Designing a minibinder against thiamine phosphate synthase

The surface covered on thiamine phosphate synthase from Weissella confusa comprised a strand at the end of the target chain, largely hydrophobic side chains on neighboring strands, and the N-terminal loop and helix. The 93-residue binder paired its first strand with that terminal strand through backbone hydrogen bonds, while its second strand and helices added side-chain contacts. All structures and binding effects here are a prediction model's presumably sensible guesses, and none was measured.

Target sequence, possibly one domain of the enzyme: MTFKAEQLASTLVIGSQYVDDVAGFVAQAVKAGVSMVILNEAQLTGVEKQNLAEYIRDVTRTADVAFMIADDVALAAAVGADGVYITAIVTK

Starting binder: DTYLKTTLVFPIEDNVYLYIDAIIDGDNLHIAVIVKDENYPDELFAETVTLKVYPDAKDDPLKQLQKPEDVKIIQEMADKAYEKYLARKAARQ

Here is the predicted structure of the unmutated complex.
Amino acid sequence: MTFKAEQLASTLVIGSQYVDDVAGFVAQAVKAGVSMVILNEAQLTGVEKQNLAEYIRDVTRTADVAFMIADDVALAAAVGADGVYITAIVTK
Amino acid sequence: DTYLKTTLVFPIEDNVYLYIDAIIDGDNLHIAVIVKDENYPDELFAETVTLKVYPDAKDDPLKQLQKPEDVKIIQEMADKAYEKYLARKAARQ
Repeated sequence: MTFKAEQLASTLVIGSQYVDDVAGFVAQAVKAGVSMVILNEAQLTGVEKQNLAEYIRDVTRTADVAFMIADDVALAAAVGADGVYITAIVTK
Repeated sequence: DTYLKTTLVFPIEDNVYLYIDAIIDGDNLHIAVIVKDENYPDELFAETVTLKVYPDAKDDPLKQLQKPEDVKIIQEMADKAYEKYLARKAARQ
């Protein structure tokens, strides 16, 4: 089984709604030794979002850092992300 | 009254996925680790646990899933769920 739970130990959630330079921030976090990057992108769409996801996939793959995409299953498949992250508020 | 639910989905083999569901309900964190082969959608192989939520993770289950002792529990749950899947797969042959 390829799943290793230790990849959860130091997780960065990032997107352009959080920082101006997502790519640069991810490069710094990878150098600092995070175990996982989750792209939760709320502003970019289409080609711009795919280009960002492809960049992050390349950086994380090179450093053996896990990469997940929030909600966007098709994009996760397209760039070969390691998984999908979903958060929901459930009302009783 | 609301719960916060987080799901992580990992492809682990062709058509086989590992899900981690984490729900915060008051002081309780409910975790399920589920292995599912999409070729057999009615079969799932799960391990579940209820833990006490840490104060710093009440707003985000991911904060608790990152803690070393919980990472270890999740790995054990994933190994057990996968073993159940393998046993079922072997029984089909």

Each variant was made from, and compared with, the best design up to that point, called the parent. All swaps were in the binder.

1. The predicted effect of p.Leu4Glu, in the first strand, was positive. Leucine had touched target Thr87, whereas glutamate reached both Thr87 and Ile89. Elsewhere, binder Ile74 gained target Leu8, and binder Thr6 lost its hydrogen bond to target Thr87. Glutamate may have suited this site because its methylene groups can rest against a neighbor while its charge stays in water. The swap was kept.

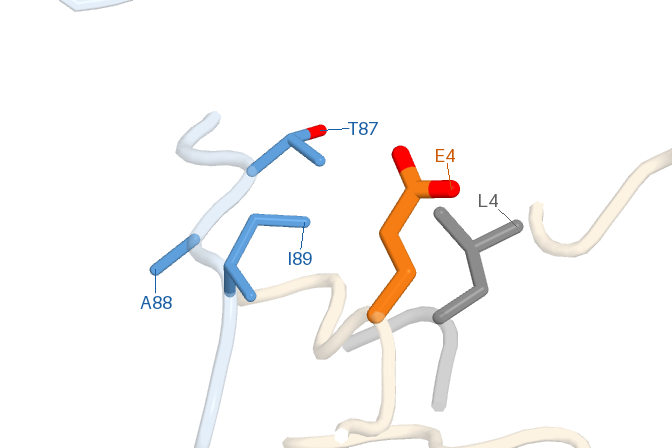
Swap p.Leu4Glu beside target Thr87, Ala88 and Ile89, with the old side chain gray, the new one orange and target residues blue. Throughout, dashed lines are the polar contacts of just the one model drawn; some don't hold up in repeat predictions, and the text doesn't count them.

2. With p.Val71Ile, in the second helix, the design was predicted to bind more tightly. Valine had rested against Ala5 and Glu6 of the target helix. Isoleucine retained these and added Ala9, so its extra carbon probably improved the hydrophobic fit. Binder Gln66 also gained a hydrogen bond to the backbone of target Leu8. This variant became the parent.

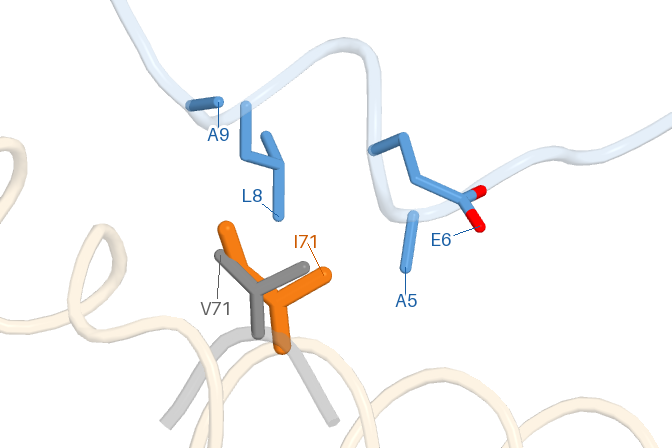
Swap p.Val71Ile with target Ala5, Glu6, Leu8 and Ala9.

3. The pair p.Glu4Leu/p.Gln66Pro was computed to be unfavorable. Gln66, in the binder's first helix, had touched target Ala9 and hydrogen-bonded to target Thr11 and the Leu8 backbone. Proline, which cannot donate hydrogen bonds and often strains helices, only grazed that leucine. Binder position 4 exchanged target Thr87 for marginal contact with Ala88. Either swap could have been responsible, and both were dropped.

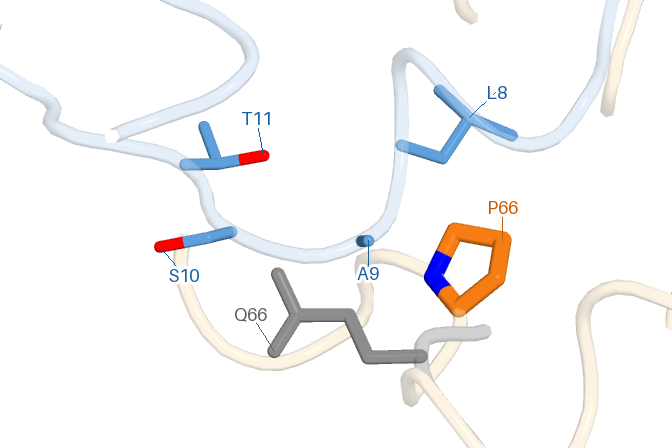
Swap p.Gln66Pro with target Leu8, Ala9, Ser10 and Thr11.

4. The variant p.Lys5His was predicted to bind more weakly. This first-strand position kept its backbone hydrogen bond to target Ala88 but lost its contact with target Val90, which binder Tyr3 picked up. Binder Glu4 also lost target Thr87. Lysine's long, flexible chain probably lay against the valine better than the compact imidazole ring could, and lysine stayed.

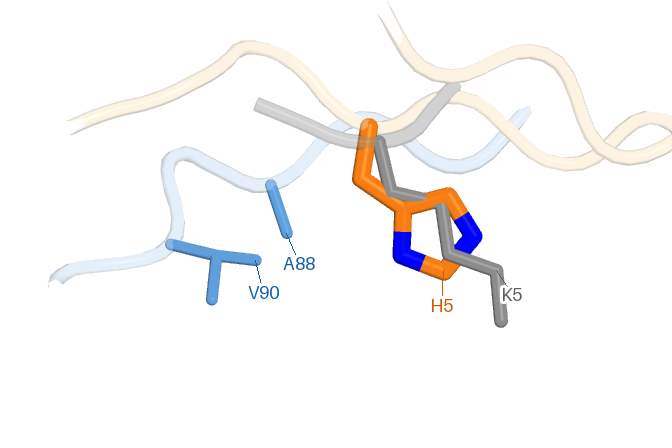
Swap p.Lys5His beside target Ala88 and Val90.

5. For p.Ile71Tyr/p.Ala78Phe, both in the second helix, the predicted effect was negative. Tyrosine added target Leu8 to isoleucine's contacts, and phenylalanine met target Phe3 as alanine had. However, binder Ile12 lost target Met1, binder Ile74 lost target Ala5, and binder Gln66 lost its bond to the target Leu8 backbone. One or both rings may have crowded their neighbors. Neither was retained.

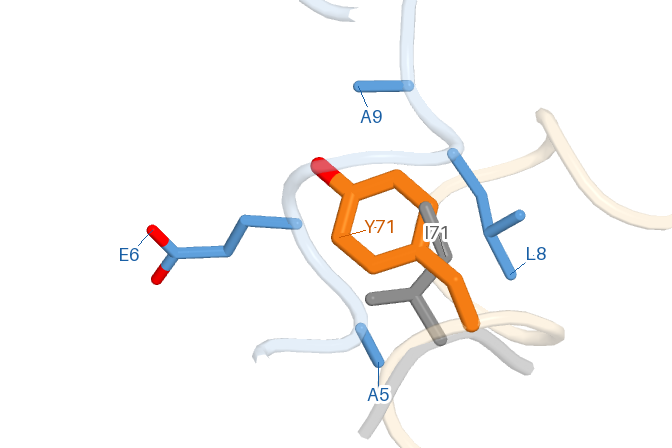
Swap p.Ile71Tyr with target Ala5, Glu6, Leu8 and Ala9.

6. The first-strand pair p.Pro11Arg/p.Ile12Leu was computed to be favorable. Proline had only brushed target Asp82 and Gly83, whereas arginine formed a backbone-to-backbone hydrogen bond with Asp82. Leucine preserved the contact with target Met1, and binder Asp25 gained a salt bridge to target Lys92. Replacing proline restores a backbone NH and plausibly extended the strand pairing, though neither swap was tested alone. Both were carried forward.

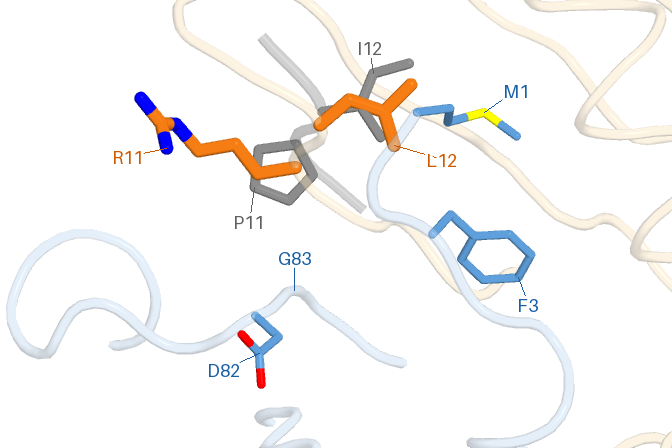
Swaps p.Pro11Arg/p.Ile12Leu with target Met1, Phe3, Asp82 and Gly83.

7. With p.Thr7Phe/p.Gln66Val, the design was predicted to bind far more weakly. Valine touched target Leu8 and Ala9 but could not reproduce glutamine's hydrogen bonds. Binder position 7 kept its backbone bond to target Ile86, yet the start of the strand loosened: binder Asp1, Thr2 and Glu4 lost contacts with target Lys92, Ile89 and Thr87, respectively. The cost could have arisen in either region, and the parent was unchanged.

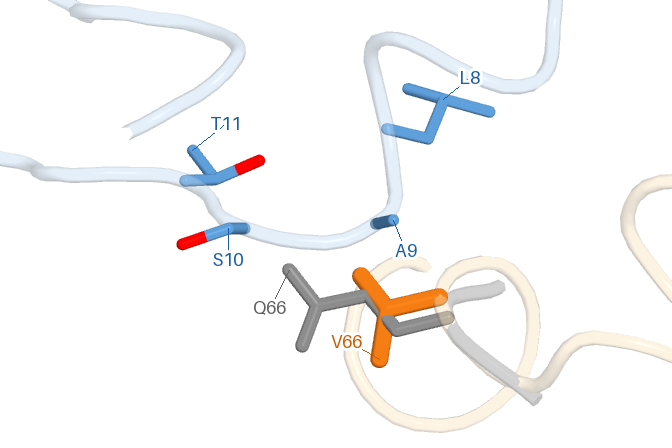
Swap p.Gln66Val beside target Leu8, Ala9, Ser10 and Thr11.

8. In the first helix, p.Pro61Ile had a positive predicted effect. Neither residue made steady contact with the target, so direct contacts did not explain the result. Next door, binder Leu62 traded target Thr11 for Ile38, and binder Ile74 gained target Phe3. Removing proline may have let the helix settle differently. The swap was kept, even though binder Gln66 lost its hydrogen bonds to the target.

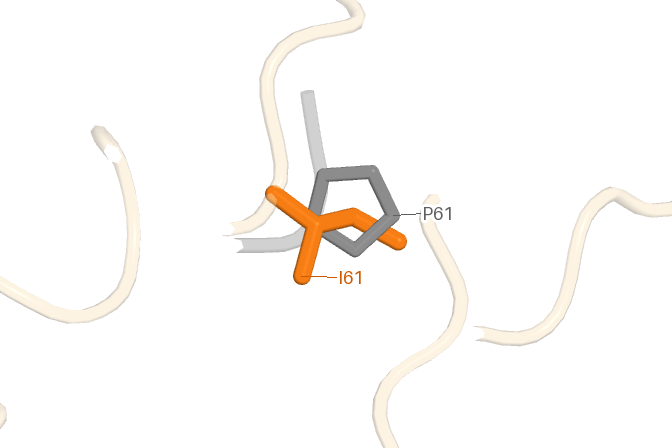
Swap p.Pro61Ile, with no target residue near enough to be drawn.

9. The combination p.Arg11Pro/p.Gln66Met was computed to be unfavorable. Restoring proline removed the backbone bond to target Asp82, consistent with the interpretation of variant 6. Where glutamine had touched target Ala9, methionine made a backbone bond to it and leaned on target Leu8. Its neighbors gained contacts too, but binder Leu62 lost target Ile38 and Tyr85. The losses apparently outweighed the gains, and both swaps were discarded.

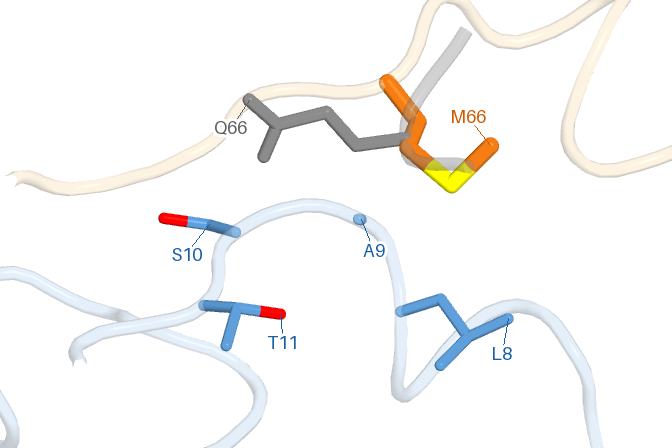
Swap p.Gln66Met with target Leu8, Ala9, Ser10 and Thr11.

10. The predicted effect of p.Thr2Ala, at the start of the first strand, was about neutral. Threonine had rested on target Ile89, while the smaller alanine merely skimmed Ile89, Val90 and Thr91. This peripheral side-chain contact therefore seemed to contribute little. The parent kept threonine.

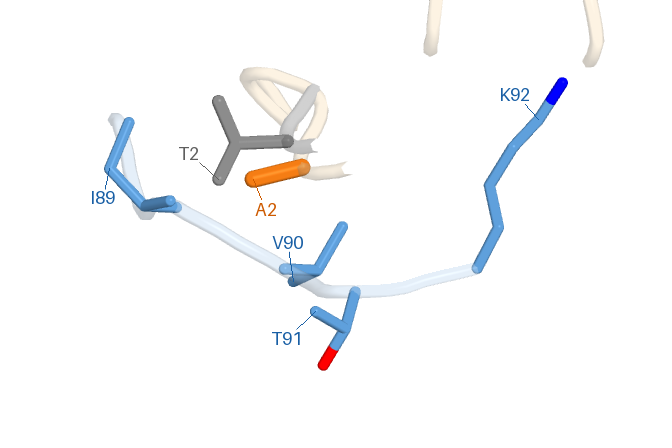
Swap p.Thr2Ala beside target Ile89, Val90, Thr91 and Lys92.

11. The variant p.Thr6His/p.Leu62Phe was predicted to bind more tightly. Histidine retained threonine's contact with target Tyr85, added a hydrogen bond to it and reached target Thr87. Phenylalanine covered target Thr11 and Val13 as well as leucine's partners, Ile38 and Tyr85. A broad ring probably suited this largely hydrophobic face, with histidine offering the tyrosine a polar partner. Their contributions were not separated. Both were kept, despite lost polar contacts with target Lys92.

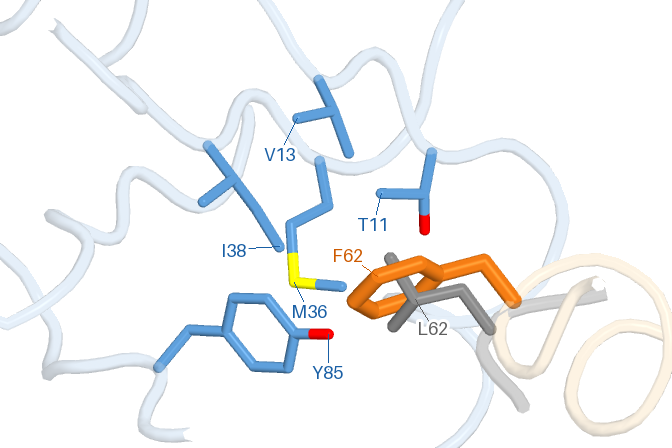
Swap p.Leu62Phe with target Thr11, Val13, Met36, Ile38 and Tyr85.

12. For p.Lys5Tyr/p.Phe62Gln, the predicted effect was strongly negative. Tyrosine preserved lysine's backbone bond to target Ala88 and contact with Val90, and also lay against Ala88. Glutamine still reached target Thr11 and Ile38 but lost Val13 and Tyr85. A polar amide on this hydrophobic patch was the likelier cause, although a cost from tyrosine could not be excluded. The variant was set aside.

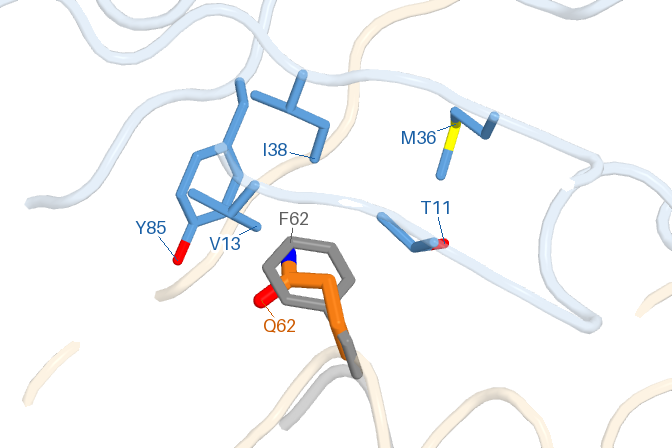
Swap p.Phe62Gln with target Thr11, Val13, Met36, Ile38 and Tyr85.

13. With p.Ala78Val, in the second helix, predicted binding was essentially unchanged. Valine kept alanine's contact with target Phe3 and added Met1. Meanwhile, binder Ile74 lost target Phe3, and binder Arg11 lost its backbone bond to target Asp82. The modest extra bulk seemed to redistribute contacts without a net benefit, and alanine remained.

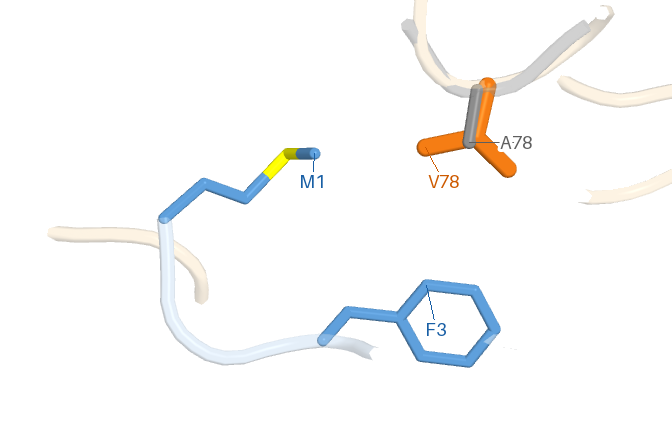
Swap p.Ala78Val beside target Met1 and Phe3.

14. The pair p.Glu4Lys/p.Leu65Lys was computed to be unfavorable. Binder position 4 touched target Ile89 as before, and position 65, in the first helix, shifted from grazing target Leu8 to grazing Ala9. These local changes explained little. Elsewhere, amid some gains, binder Phe62 lost target Thr11 and Val13, and binder His6 no longer lay against target Tyr85, suggesting an indirect cost. Neither lysine was kept.

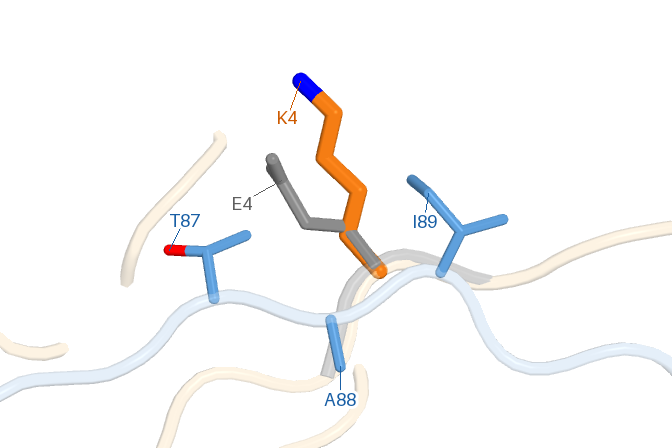
Swap p.Glu4Lys with target Thr87, Ala88 and Ile89.

15. The first-strand variant p.Leu8Ile was predicted to bind about as tightly as the parent. The binder's leucine had sat against target Met68 and Tyr85, which isoleucine, branching closer to the backbone, touched only lightly. Binder Phe62 gained target Met36, perhaps compensating. Leucine stayed.

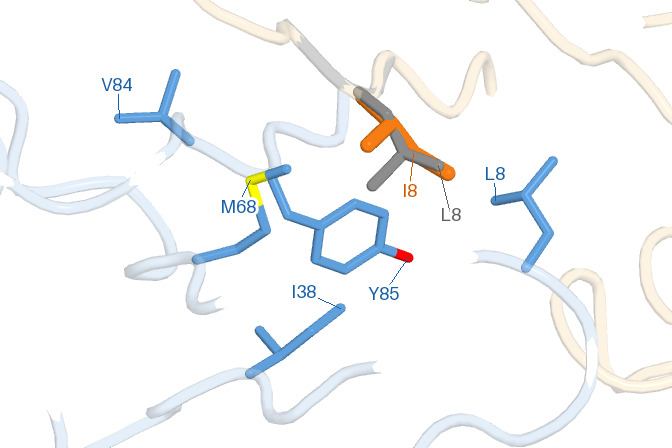
Binder swap p.Leu8Ile among target Leu8, Ile38, Met68, Val84 and Tyr85.

16. In the first helix, p.Phe62Met/p.Leu65Glu had a negative predicted effect. Methionine retained target Thr11, Val13 and Tyr85 but lost Ile38, while glutamate, like the leucine before it, hardly met the target. Binder Arg11 also lost its backbone bond to target Asp82. A flexible chain may have filled the patch less well than a ring, though the new charge could also have mattered. Both swaps were dropped.

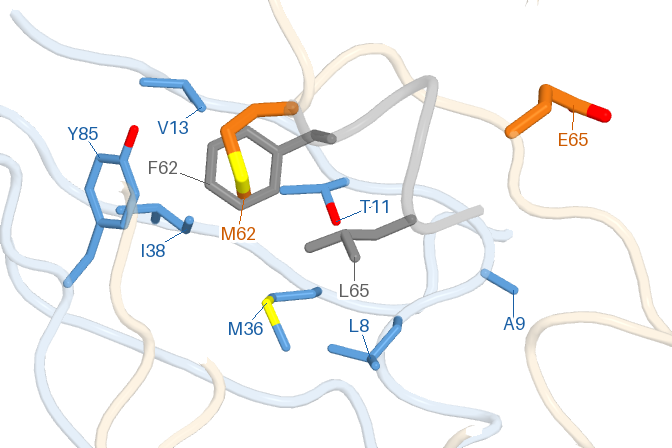
Swaps p.Phe62Met/p.Leu65Glu with target Leu8, Ala9, Thr11, Val13, Ile38 and Tyr85.

The best design overall was variant 11, carrying p.Leu4Glu/p.Thr6His/p.Pro11Arg/p.Ile12Leu/p.Pro61Ile/p.Leu62Phe/p.Val71Ile. It was computed to be far more favorable than the start, and its interface was predicted with confidence.

Final binder: DTYEKHTLVFRLEDNVYLYIDAIIDGDNLHIAVIVKDENYPDELFAETVTLKVYPDAKDDIFKQLQKPEDIKIIQEMADKAYEKYLARKAARQ

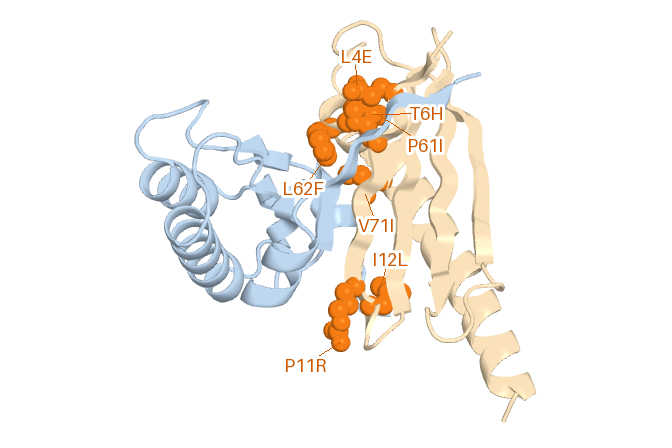
The final complex, with the target pale blue, the binder pale orange and side chains that differ from the start as orange spheres.

The predictions favored a binder strand whose backbone paired with the target from Asp82 to Lys92, using binder positions 1, 3, 5, 7, 9 and 11. Along it, they favored glutamate at 4, lysine over histidine at 5 and, as parts of paired swaps, a hydrogen-bonding histidine at 6 and arginine in place of proline at 11. Hydrophobic side chains carried much of the rest: binder Phe10, Leu12, Leu18, Ile20 and Ile74 surrounded target Phe3, an aromatic ring at binder position 62 covered target Thr11, Val13, Ile38 and Tyr85, and a medium aliphatic residue at binder position 71 met the target helix. Isoleucine was preferred to proline at 61 without steady target contact, while positions 2, 8 and 78 tolerated the small changes tried.

The predictions argued against replacing binder Phe62 with a polar or flexible residue, placing rings at both 71 and 78, introducing charge at 65, or exchanging Gln66 for proline, valine or methionine. Each of these warnings came from paired swaps, so it applied most firmly to the combinations tried.